Q: What is the target, and where is the binding site?

A: It is the plasmid stabilization protein ParE from an unclassified Hyphomonas. The site is a largely helical surface with neighbouring strands.

Q: Here is the target sequence: MILRLTPAAEHDLRRIFNEGVRLFGEAQARRYVEQIGKALRFVGDFPEAVRLREEFYRPVRVHRAGAHVIIFDIVGDEVIVIRIRHGHEDWSTD

The starting binder is this nanobody: QVQLVETGGGLVQAGGSLRLSCAASGRTISNYAMAWFRQAPGTEREFVALINWDGDTYYADSVKGRFVISRDNDKNMAYLQMNSLKSEDTAIYYCGAVGRRRLGGGRSYGRFDYWGQGTQVTVSS

Predicted starting complex, target first:
């Protein structure tokens, strides 16, 4: 699949890095973003491993990556990463 | 065409261990990613673990640190070592094989082309 991030998801990733640098220093922030990067490779290569969640406003796929979740969908031959949000165990309310 | 048969399921006490095996036939698995999924009654099938054709591994958060996926391409086998089992691990476990497919633009992706019939794992408290 072709993996694409929306502008919002790209901004989310930049915010995660910048906040990580402020809170934990650059080295930890880089390691954490690399962890998210591995999760992005996984959902890009194996998007069908992550089940479709139909309980939201629209159907999406949700994959946890550390303290965040990757929210994405499969559209044609592309994997579209919609958002990378801070994880919240109560996903049914989003 | 690839056929997959899971073995190694059974009844085990909480805290115990089991090793699941997935025997593949028809083709060598060397160009396939191998994966385990599970399904409890009344739920949808969920991802457990995947080992890529280059050896990289991925785990669901619920099993990370407790389960280990592995493969033996010479024996055409994939394995799931399950340690520190909990009652919530009770499910039918399925082996899947993921072949590469090419899309427009020259990229490839994994698609789950083959599934086994499943093996029951029951964890008693």
């Amino acid at each position: 699949m072709i993996l694409r991030l929306t502008p919002a998801a790209e901004h989310d990733l930049r915010r995660i890095f910048n906040e990580g640098v402020r809170l934990f220093g650059e080295a930890q922030a880089r390691r954490y973003v690399e962890q998210i990067g591995k999760a992005l490779r996984f959902v890009g290569d194996f998007p069908e491993a992550v089940r479709l969640r139909e309980e939201f406003y629209r159907p999406v796929r949700v994959h946890r990556a550390g303290a965040h979740v990757i929210i994405f969908d499969i559209v044609g031959d592309e994997v579209i990463v919609i958002r990378i949000r801070h994880g919240h165990e109560d996903w049914s309310t989003d | 065409q690839v056929q997959l048969v899971e073995t190694g399921g059974g009844l085990v006490q909480a805290g115990g261990s089991l090793r699941l095996s997935c025997a593949a036939s028809g083709r060598t698995i060397s160009n396939y990613a191998m994966a385990w999924f599970r399904q409890a009654p009344g739920t949808e099938r969920e991802f457990v673990a995947l080992i890529n054709w280059d050896g990289d591994t991925y785990y669901a958060d619920s099993v990370k640190g407790r389960f280990v996926i592995s493969r033996d391409n010479d024996k055409n086998m994939a394995y799931l070592q399950m340690n520190s089992l909990k009652s919530e691990d009770t499910a039918i476990y399925y082996c899947g094989a993921v072949g590469r497919r090419r899309l427009g633009g020259g990229r490839s992706y994994g698609r789950f082309d083959y599934w086994g019939q499943g093996t029951q794992v029951t964890v008693s408290s």

How should I read the results?

A: Every structure and binding effect here comes from computation rather than measurement. Numbering is sequential along each chain, not an antibody scheme.

Q: The binder's Arg107, in CDR3, rests against target Ile2. Is the Arg107Phe variant predicted to bind more strongly?

A: No, it appears to bind more weakly, so the starting design stays. No reliable pose emerges. Perhaps a rigid ring suits this spot less than a flexible, charged chain.

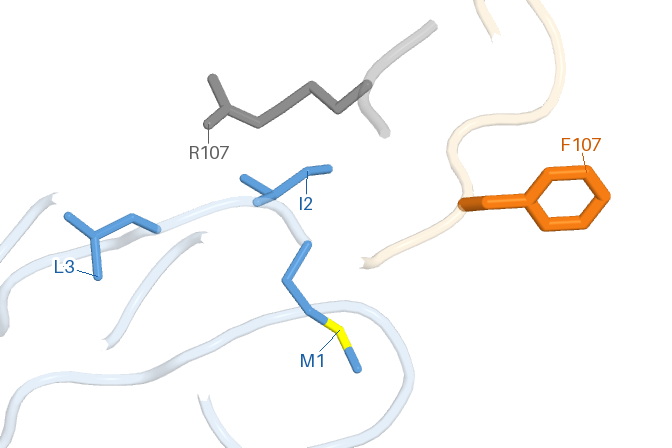
Arg107Phe overlaid on the earlier pose near target Met1, Ile2 and Leu3, with the old side chain gray, the new orange and target residues blue. Each close-up shows one of several predicted models, with close polar atoms joined by dashes; the text goes by what most predictions agree on, which may be fewer bonds.

Q: Leu50, in CDR2, touches target Phe46. What happens to binding with Leu50Ile?

A: Predicted binding decreases, and the edit is dropped. The binder's placement becomes uncertain; branching nearer the backbone may fit poorly beside the ring.

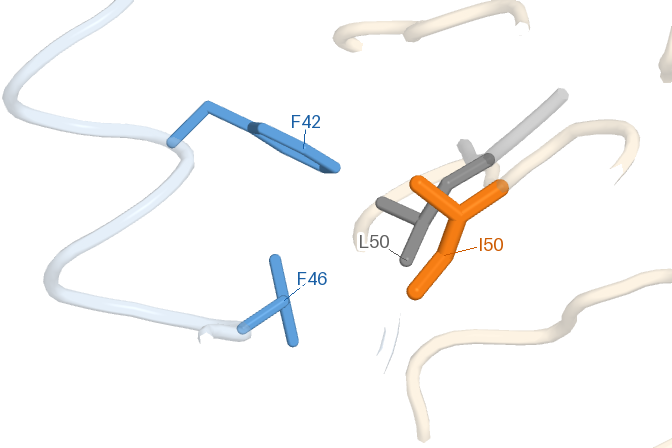
Leu50Ile beside target Phe42 and Phe46.

Q: In CDR3, Val98 meets target Phe46, Phe112 meets target Ala49, and Asp113 has no steady partner. If we make Val98Glu, Phe112Ile and Asp113Gln, do we lose affinity?

A: Yes, predicted affinity falls, and none is kept. There is no dependable pose to inspect, though a charge beside Phe46 could be costly.

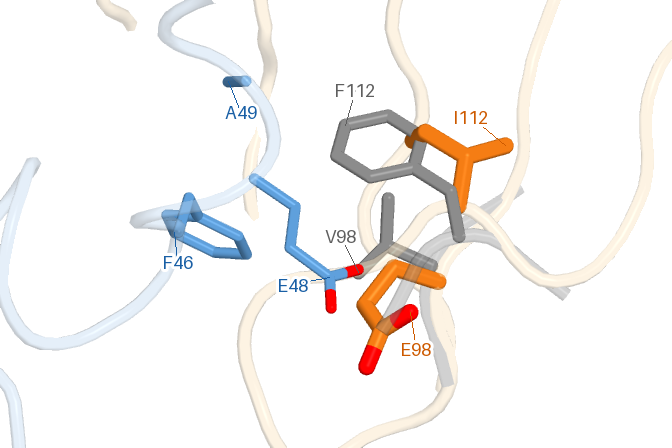
Val98Glu and Phe112Ile overlaid on the earlier pose near target Phe46, Glu48 and Ala49.

Q: In CDR2, Asn52 touches target Phe46 and Thr57 has a backbone hydrogen bond to target Lys38. CDR3's Ser108 grazes target Met1. Do Asn52Arg, Thr57Asp and Ser108His sacrifice binding strength?

A: No, modelled strength improves, making this the current lead. Arg52 keeps the Phe46 contact and forms a salt bridge with target Asp45, despite the like charge of target Arg41 nearby. Asp57 keeps the backbone bond and adds a salt bridge to Lys38, while His108 still only grazes Met1. The charge pairs plausibly help, but no edit is isolated.

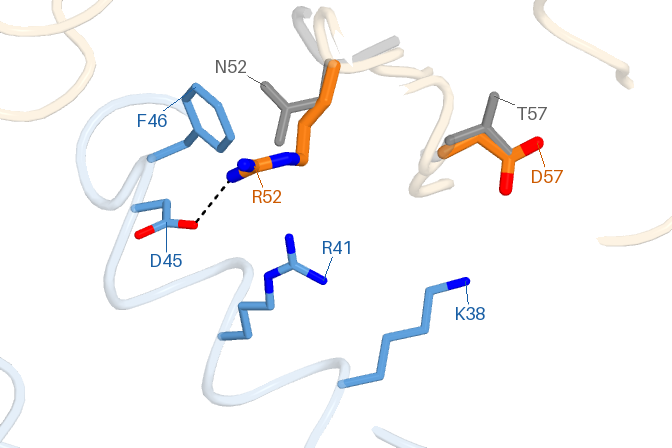
Asn52Arg and Thr57Asp with target Lys38, Arg41, Asp45 and Phe46.

Q: So Arg52 pairs with target Asp45. In CDR3, Arg101 has no steady contact and Tyr109 lies against target Met1. Are Arg52Tyr, Arg101Leu and Tyr109Thr a predicted improvement on the current lead?

A: Yes, an improvement, and all carry forward. Tyr52 lies against target Arg41 and Asp45, hydrogen bonding to the latter. Leu101 finds no partner, and Thr109 only brushes Met1. Binder Tyr58 gains contacts with target Ala39 and His63, while losses include binder Asp61's salt bridge to target Arg64. Tyrosine may help by engaging Asp45 without repelling Arg41.

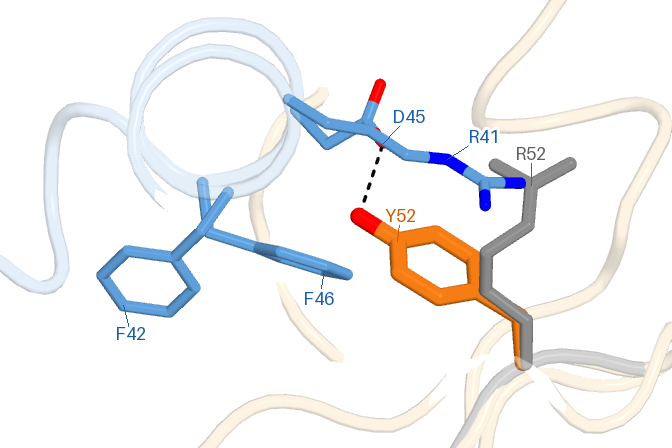
Arg52Tyr with target Arg41, Phe42, Asp45 and Phe46, the old binder overlaid on the new pose.

Q: Binder Leu50 touches target Phe46, Asp57 pairs with target Lys38, and CDR3's Gly110 skims target Asp45, Phe46 and Pro47. Do Leu50Asp, Asp57Leu and Gly110Val strengthen, weaken or preserve binding?

A: They weaken it greatly, by this prediction, and are discarded. No pose is trustworthy, but charge against Phe46 and crowding at binder position 110 are possible causes.

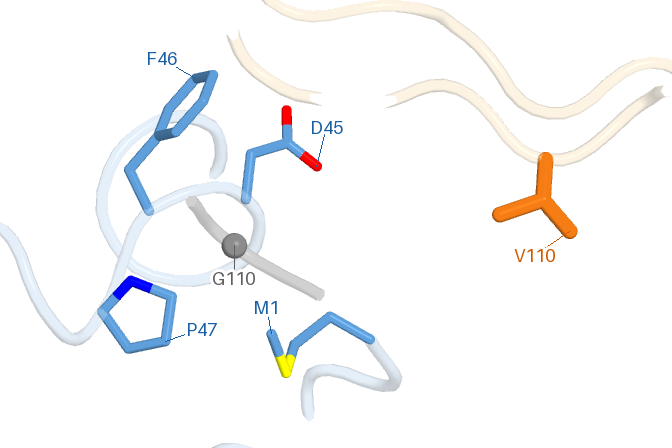
Gly110Val overlaid on the earlier pose near target Met1, Asp45, Phe46 and Pro47.

Q: Binder Tyr52 hydrogen bonds to target Asp45, CDR2's Asp54 pairs with target Arg41, and His108 now lacks a steady contact. Is the Tyr52Asp, Asp54Glu and His108Asn variant predicted to bind more strongly?

A: No, it appears weaker, so the current lead stands. The pose shifts: Asp52 touches target Phe46, Glu54 and Asn108 have no steady partners, and binder Asp56 and Asp57 lose their salt bridges to target Lys38. Repulsion between Asp52 and target Asp45 might drive the move.

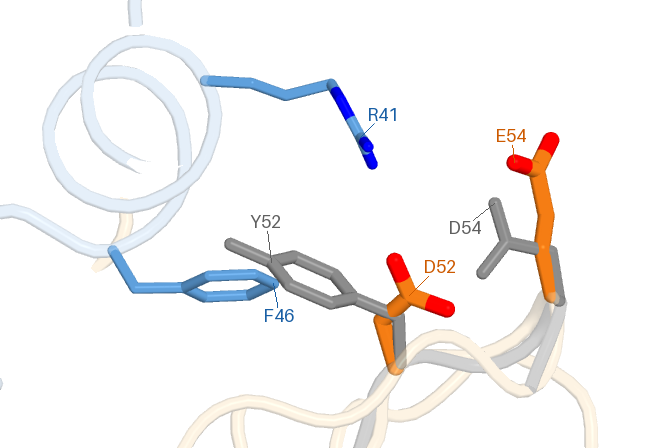
Tyr52Asp and Asp54Glu with target Arg41 and Phe46, the old binder overlaid on the new pose.

Q: Leu103, in CDR3, sits against target Phe46. What happens with Leu103Asn?

A: Computed binding decreases, so leucine stays. Asn103 makes no lasting contact, suggesting that a shorter, polar side chain cannot replace leucine's hydrophobic cover on the ring.

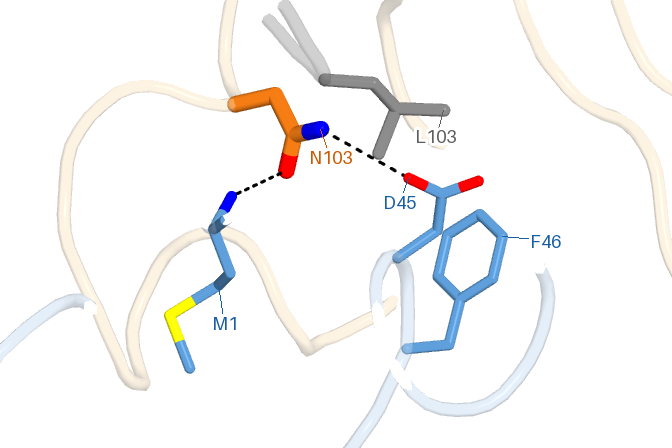
Leu103Asn near target Met1, Asp45 and Phe46.

Q: Binder Tyr52 engages target Arg41 and Asp45, Asp57 holds target Lys38, and Phe112 now touches target Phe46. With Tyr52Asn, Asp57Ile and Phe112Leu, do we lose affinity?

A: Yes, expected affinity falls sharply, and the variant is set aside. Its pose is unresolved, though removing both aromatic rings may cost too much packing.

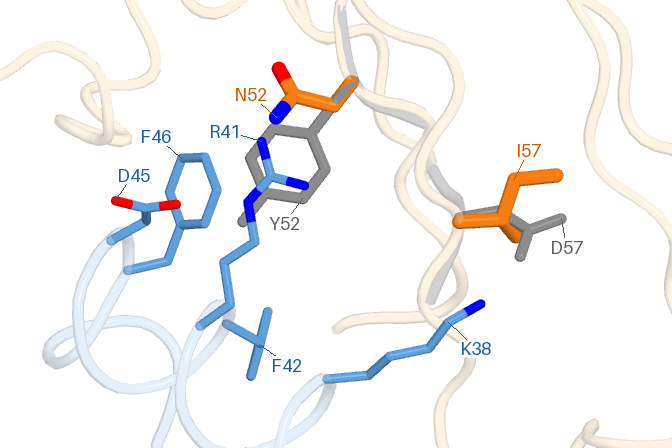
Tyr52Asn and Asp57Ile overlaid on the earlier pose near target Lys38, Arg41, Asp45 and Phe46.

Q: Binder Asp57 has both a backbone hydrogen bond and a salt bridge to target Lys38. Does Asp57Gln sacrifice binding strength?

A: No, predicted strength improves, and this becomes the current lead. Gln57 has no steady target contact, so its own contacts do not explain the gain. Binder Leu50 and Tyr52 now reach target Phe42, and framework Phe47 replaces Phe37 against target Ala49, while binder Asp56 loses its bridge to Lys38. The binder may settle better around Phe42.

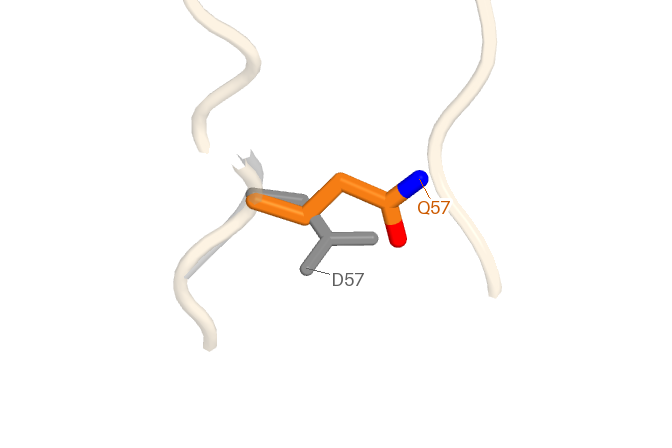
Asp57Gln, the old binder overlaid on the new pose, with no target residue near enough to draw.

Q: Binder Tyr52 now contacts target Arg41, Phe42, Asp45 and Phe46. Asp54 pairs with that arginine, and Leu103 touches target Asp45 and Phe46. Are Tyr52Pro, Asp54Asn and Leu103Ile a predicted improvement?

A: No, a large step backward, and they are not kept. No convincing pose forms. Proline could distort CDR2, and asparagine lacks the charge for a salt bridge.

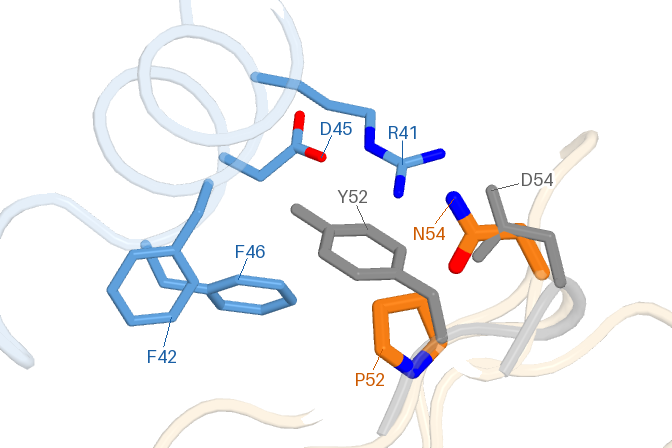
Tyr52Pro and Asp54Asn overlaid on the earlier pose near target Arg41, Phe42, Asp45 and Phe46.

Q: Binder Tyr52 combines ring packing with its hydrogen bond to target Asp45. What is your estimate for Tyr52Phe alone?

A: It greatly weakens predicted binding, so tyrosine stays. The variant cannot be placed reliably. Since only the hydroxyl is removed, its bond to Asp45 probably matters a great deal here.

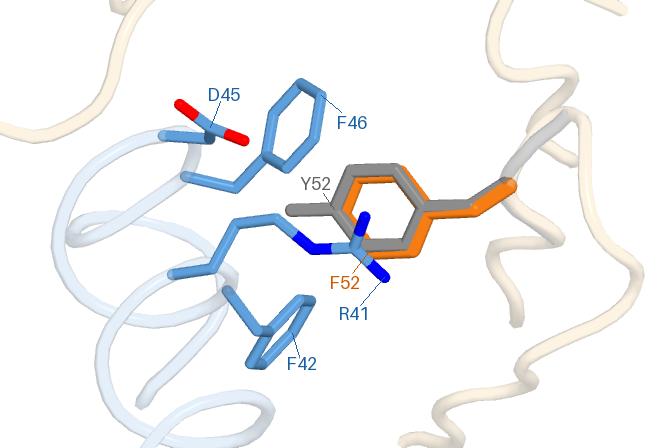
Tyr52Phe overlaid on the earlier pose near target Arg41, Phe42, Asp45 and Phe46.

Q: CDR2's Tyr58 hydrogen bonds to the backbone of target Lys38 and touches target Phe42 and His63. Binder Gly110 skims target Asp45 and Phe46, and Phe112 rests on the latter. Is the Tyr58Leu, Gly110Tyr and Phe112Asp variant predicted to bind more strongly?

A: No, it appears far weaker and is dropped. Without a credible pose the cause is unclear, but lost rings, added bulk and charge near Phe46 could each contribute.

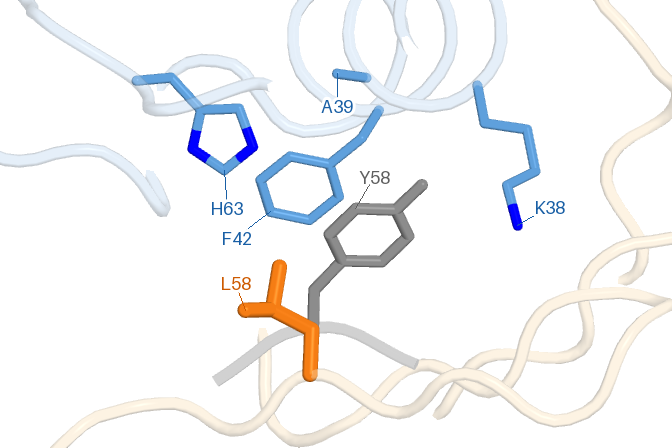
Tyr58Leu with target Lys38, Ala39, Phe42 and His63.

Q: Binder Asp54 pairs with target Arg41, His108 now touches target Met1, and Gly110 skims target Asp45 and Phe46. What happens with Asp54Gln, His108Arg and Gly110Phe?

A: Modelled binding decreases steeply, leaving the current lead in place. Gln54 only brushes Arg41, Arg108 meets target Asp77, and Phe110 lies against target Pro47 and Glu48. Those new contacts may not repay the lost salt bridge and binder Tyr52's separation from target Phe42.

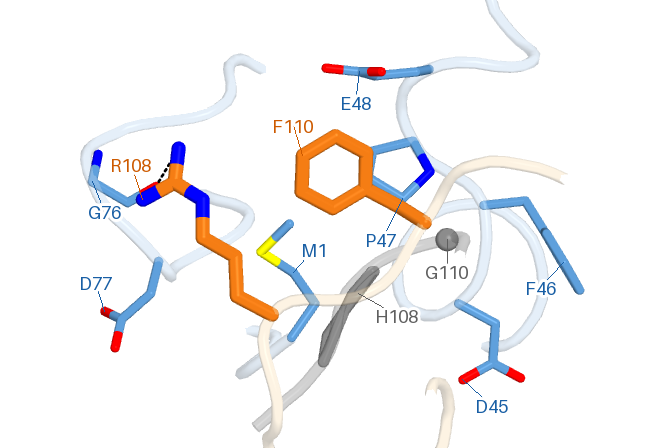
Gly110Phe and His108Arg with target Met1, Pro47, Glu48 and Asp77.

Q: Binder Leu50 now touches target Phe42 and Phe46, with Asp54 and Gly110 placed as before. If we make Leu50Ile, Asp54Glu and Gly110Ser, do we lose affinity?

A: Yes, predicted affinity falls a long way, and none carries forward. Each edited position keeps its contacts, but binder Tyr52 loses both target phenylalanines and Val98 loses target Phe46. Small shape changes seem to disturb neighbouring packing.

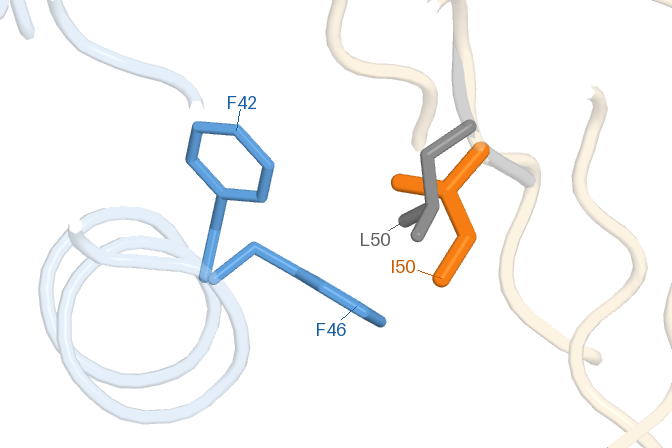
Leu50Ile with target Phe42 and Phe46.

Q: Binder Tyr58 bonds to the backbone of target Lys38 and touches target Phe42 and His63. Does Tyr58Phe sacrifice binding strength?

A: No, computed strength improves, and the edit is kept. Phe58 nestles against target Lys38, Ala39 and Phe42, and binder Asp56 regains its salt bridge to Lys38. Losing the hydroxyl may let the ring sit better against the helix.

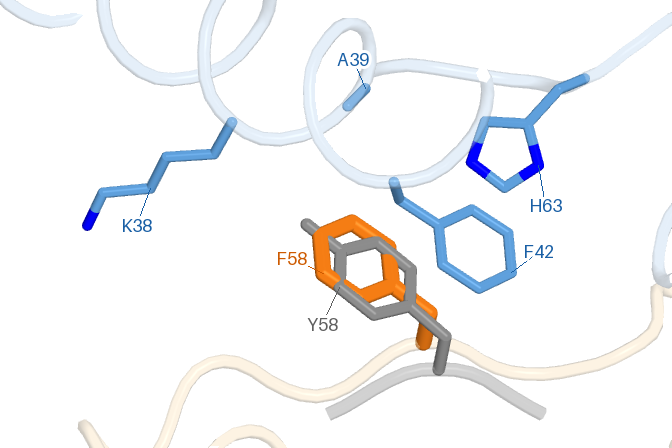
Tyr58Phe with target Lys38, Ala39, Phe42 and His63.

Q: Which design is best overall?

A: That Tyr58Phe variant, predicted to bind far better than the start, with a confidently modelled interface. Relative to the start, it carries Asn52Tyr, Thr57Gln, Tyr58Phe, Arg101Leu, Ser108His and Tyr109Thr.

Its sequence is: QVQLVETGGGLVQAGGSLRLSCAASGRTISNYAMAWFRQAPGTEREFVALIYWDGDQFYADSVKGRFVISRDNDKNMAYLQMNSLKSEDTAIYYCGAVGRLRLGGGRHTGRFDYWGQGTQVTVSS

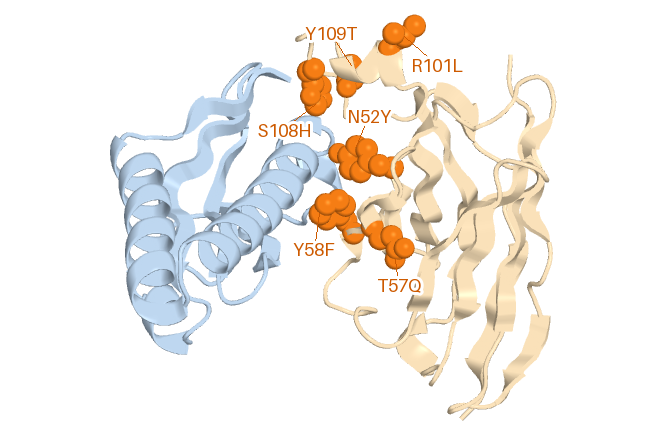
The whole final complex, with the target pale blue, the binder pale orange and side chains that differ from the start as orange spheres.

Q: What does this target want from a binder?

A: The predictions favor hydrophobic cover over target Phe42 and Phe46, supplied by binder Phe47, Leu50, Tyr52, Phe58, Val98, Leu103 and Phe112. On the binder, they prefer tyrosine at 52, whose hydroxyl reaches target Asp45, phenylalanine at 58, and glutamine over aspartate at 57. Aspartates at 54 and 56 complement target Arg41 and Lys38, while Arg107's backbone and His108 hold target Met1.

They disfavor isoleucine at binder position 50, phenylalanine at 52 or 107, and asparagine at 103. Acidic residues beside target Phe46 and replacements of binder Asp54 or Gly110 also look unfavorable, though that evidence comes only from combined edits.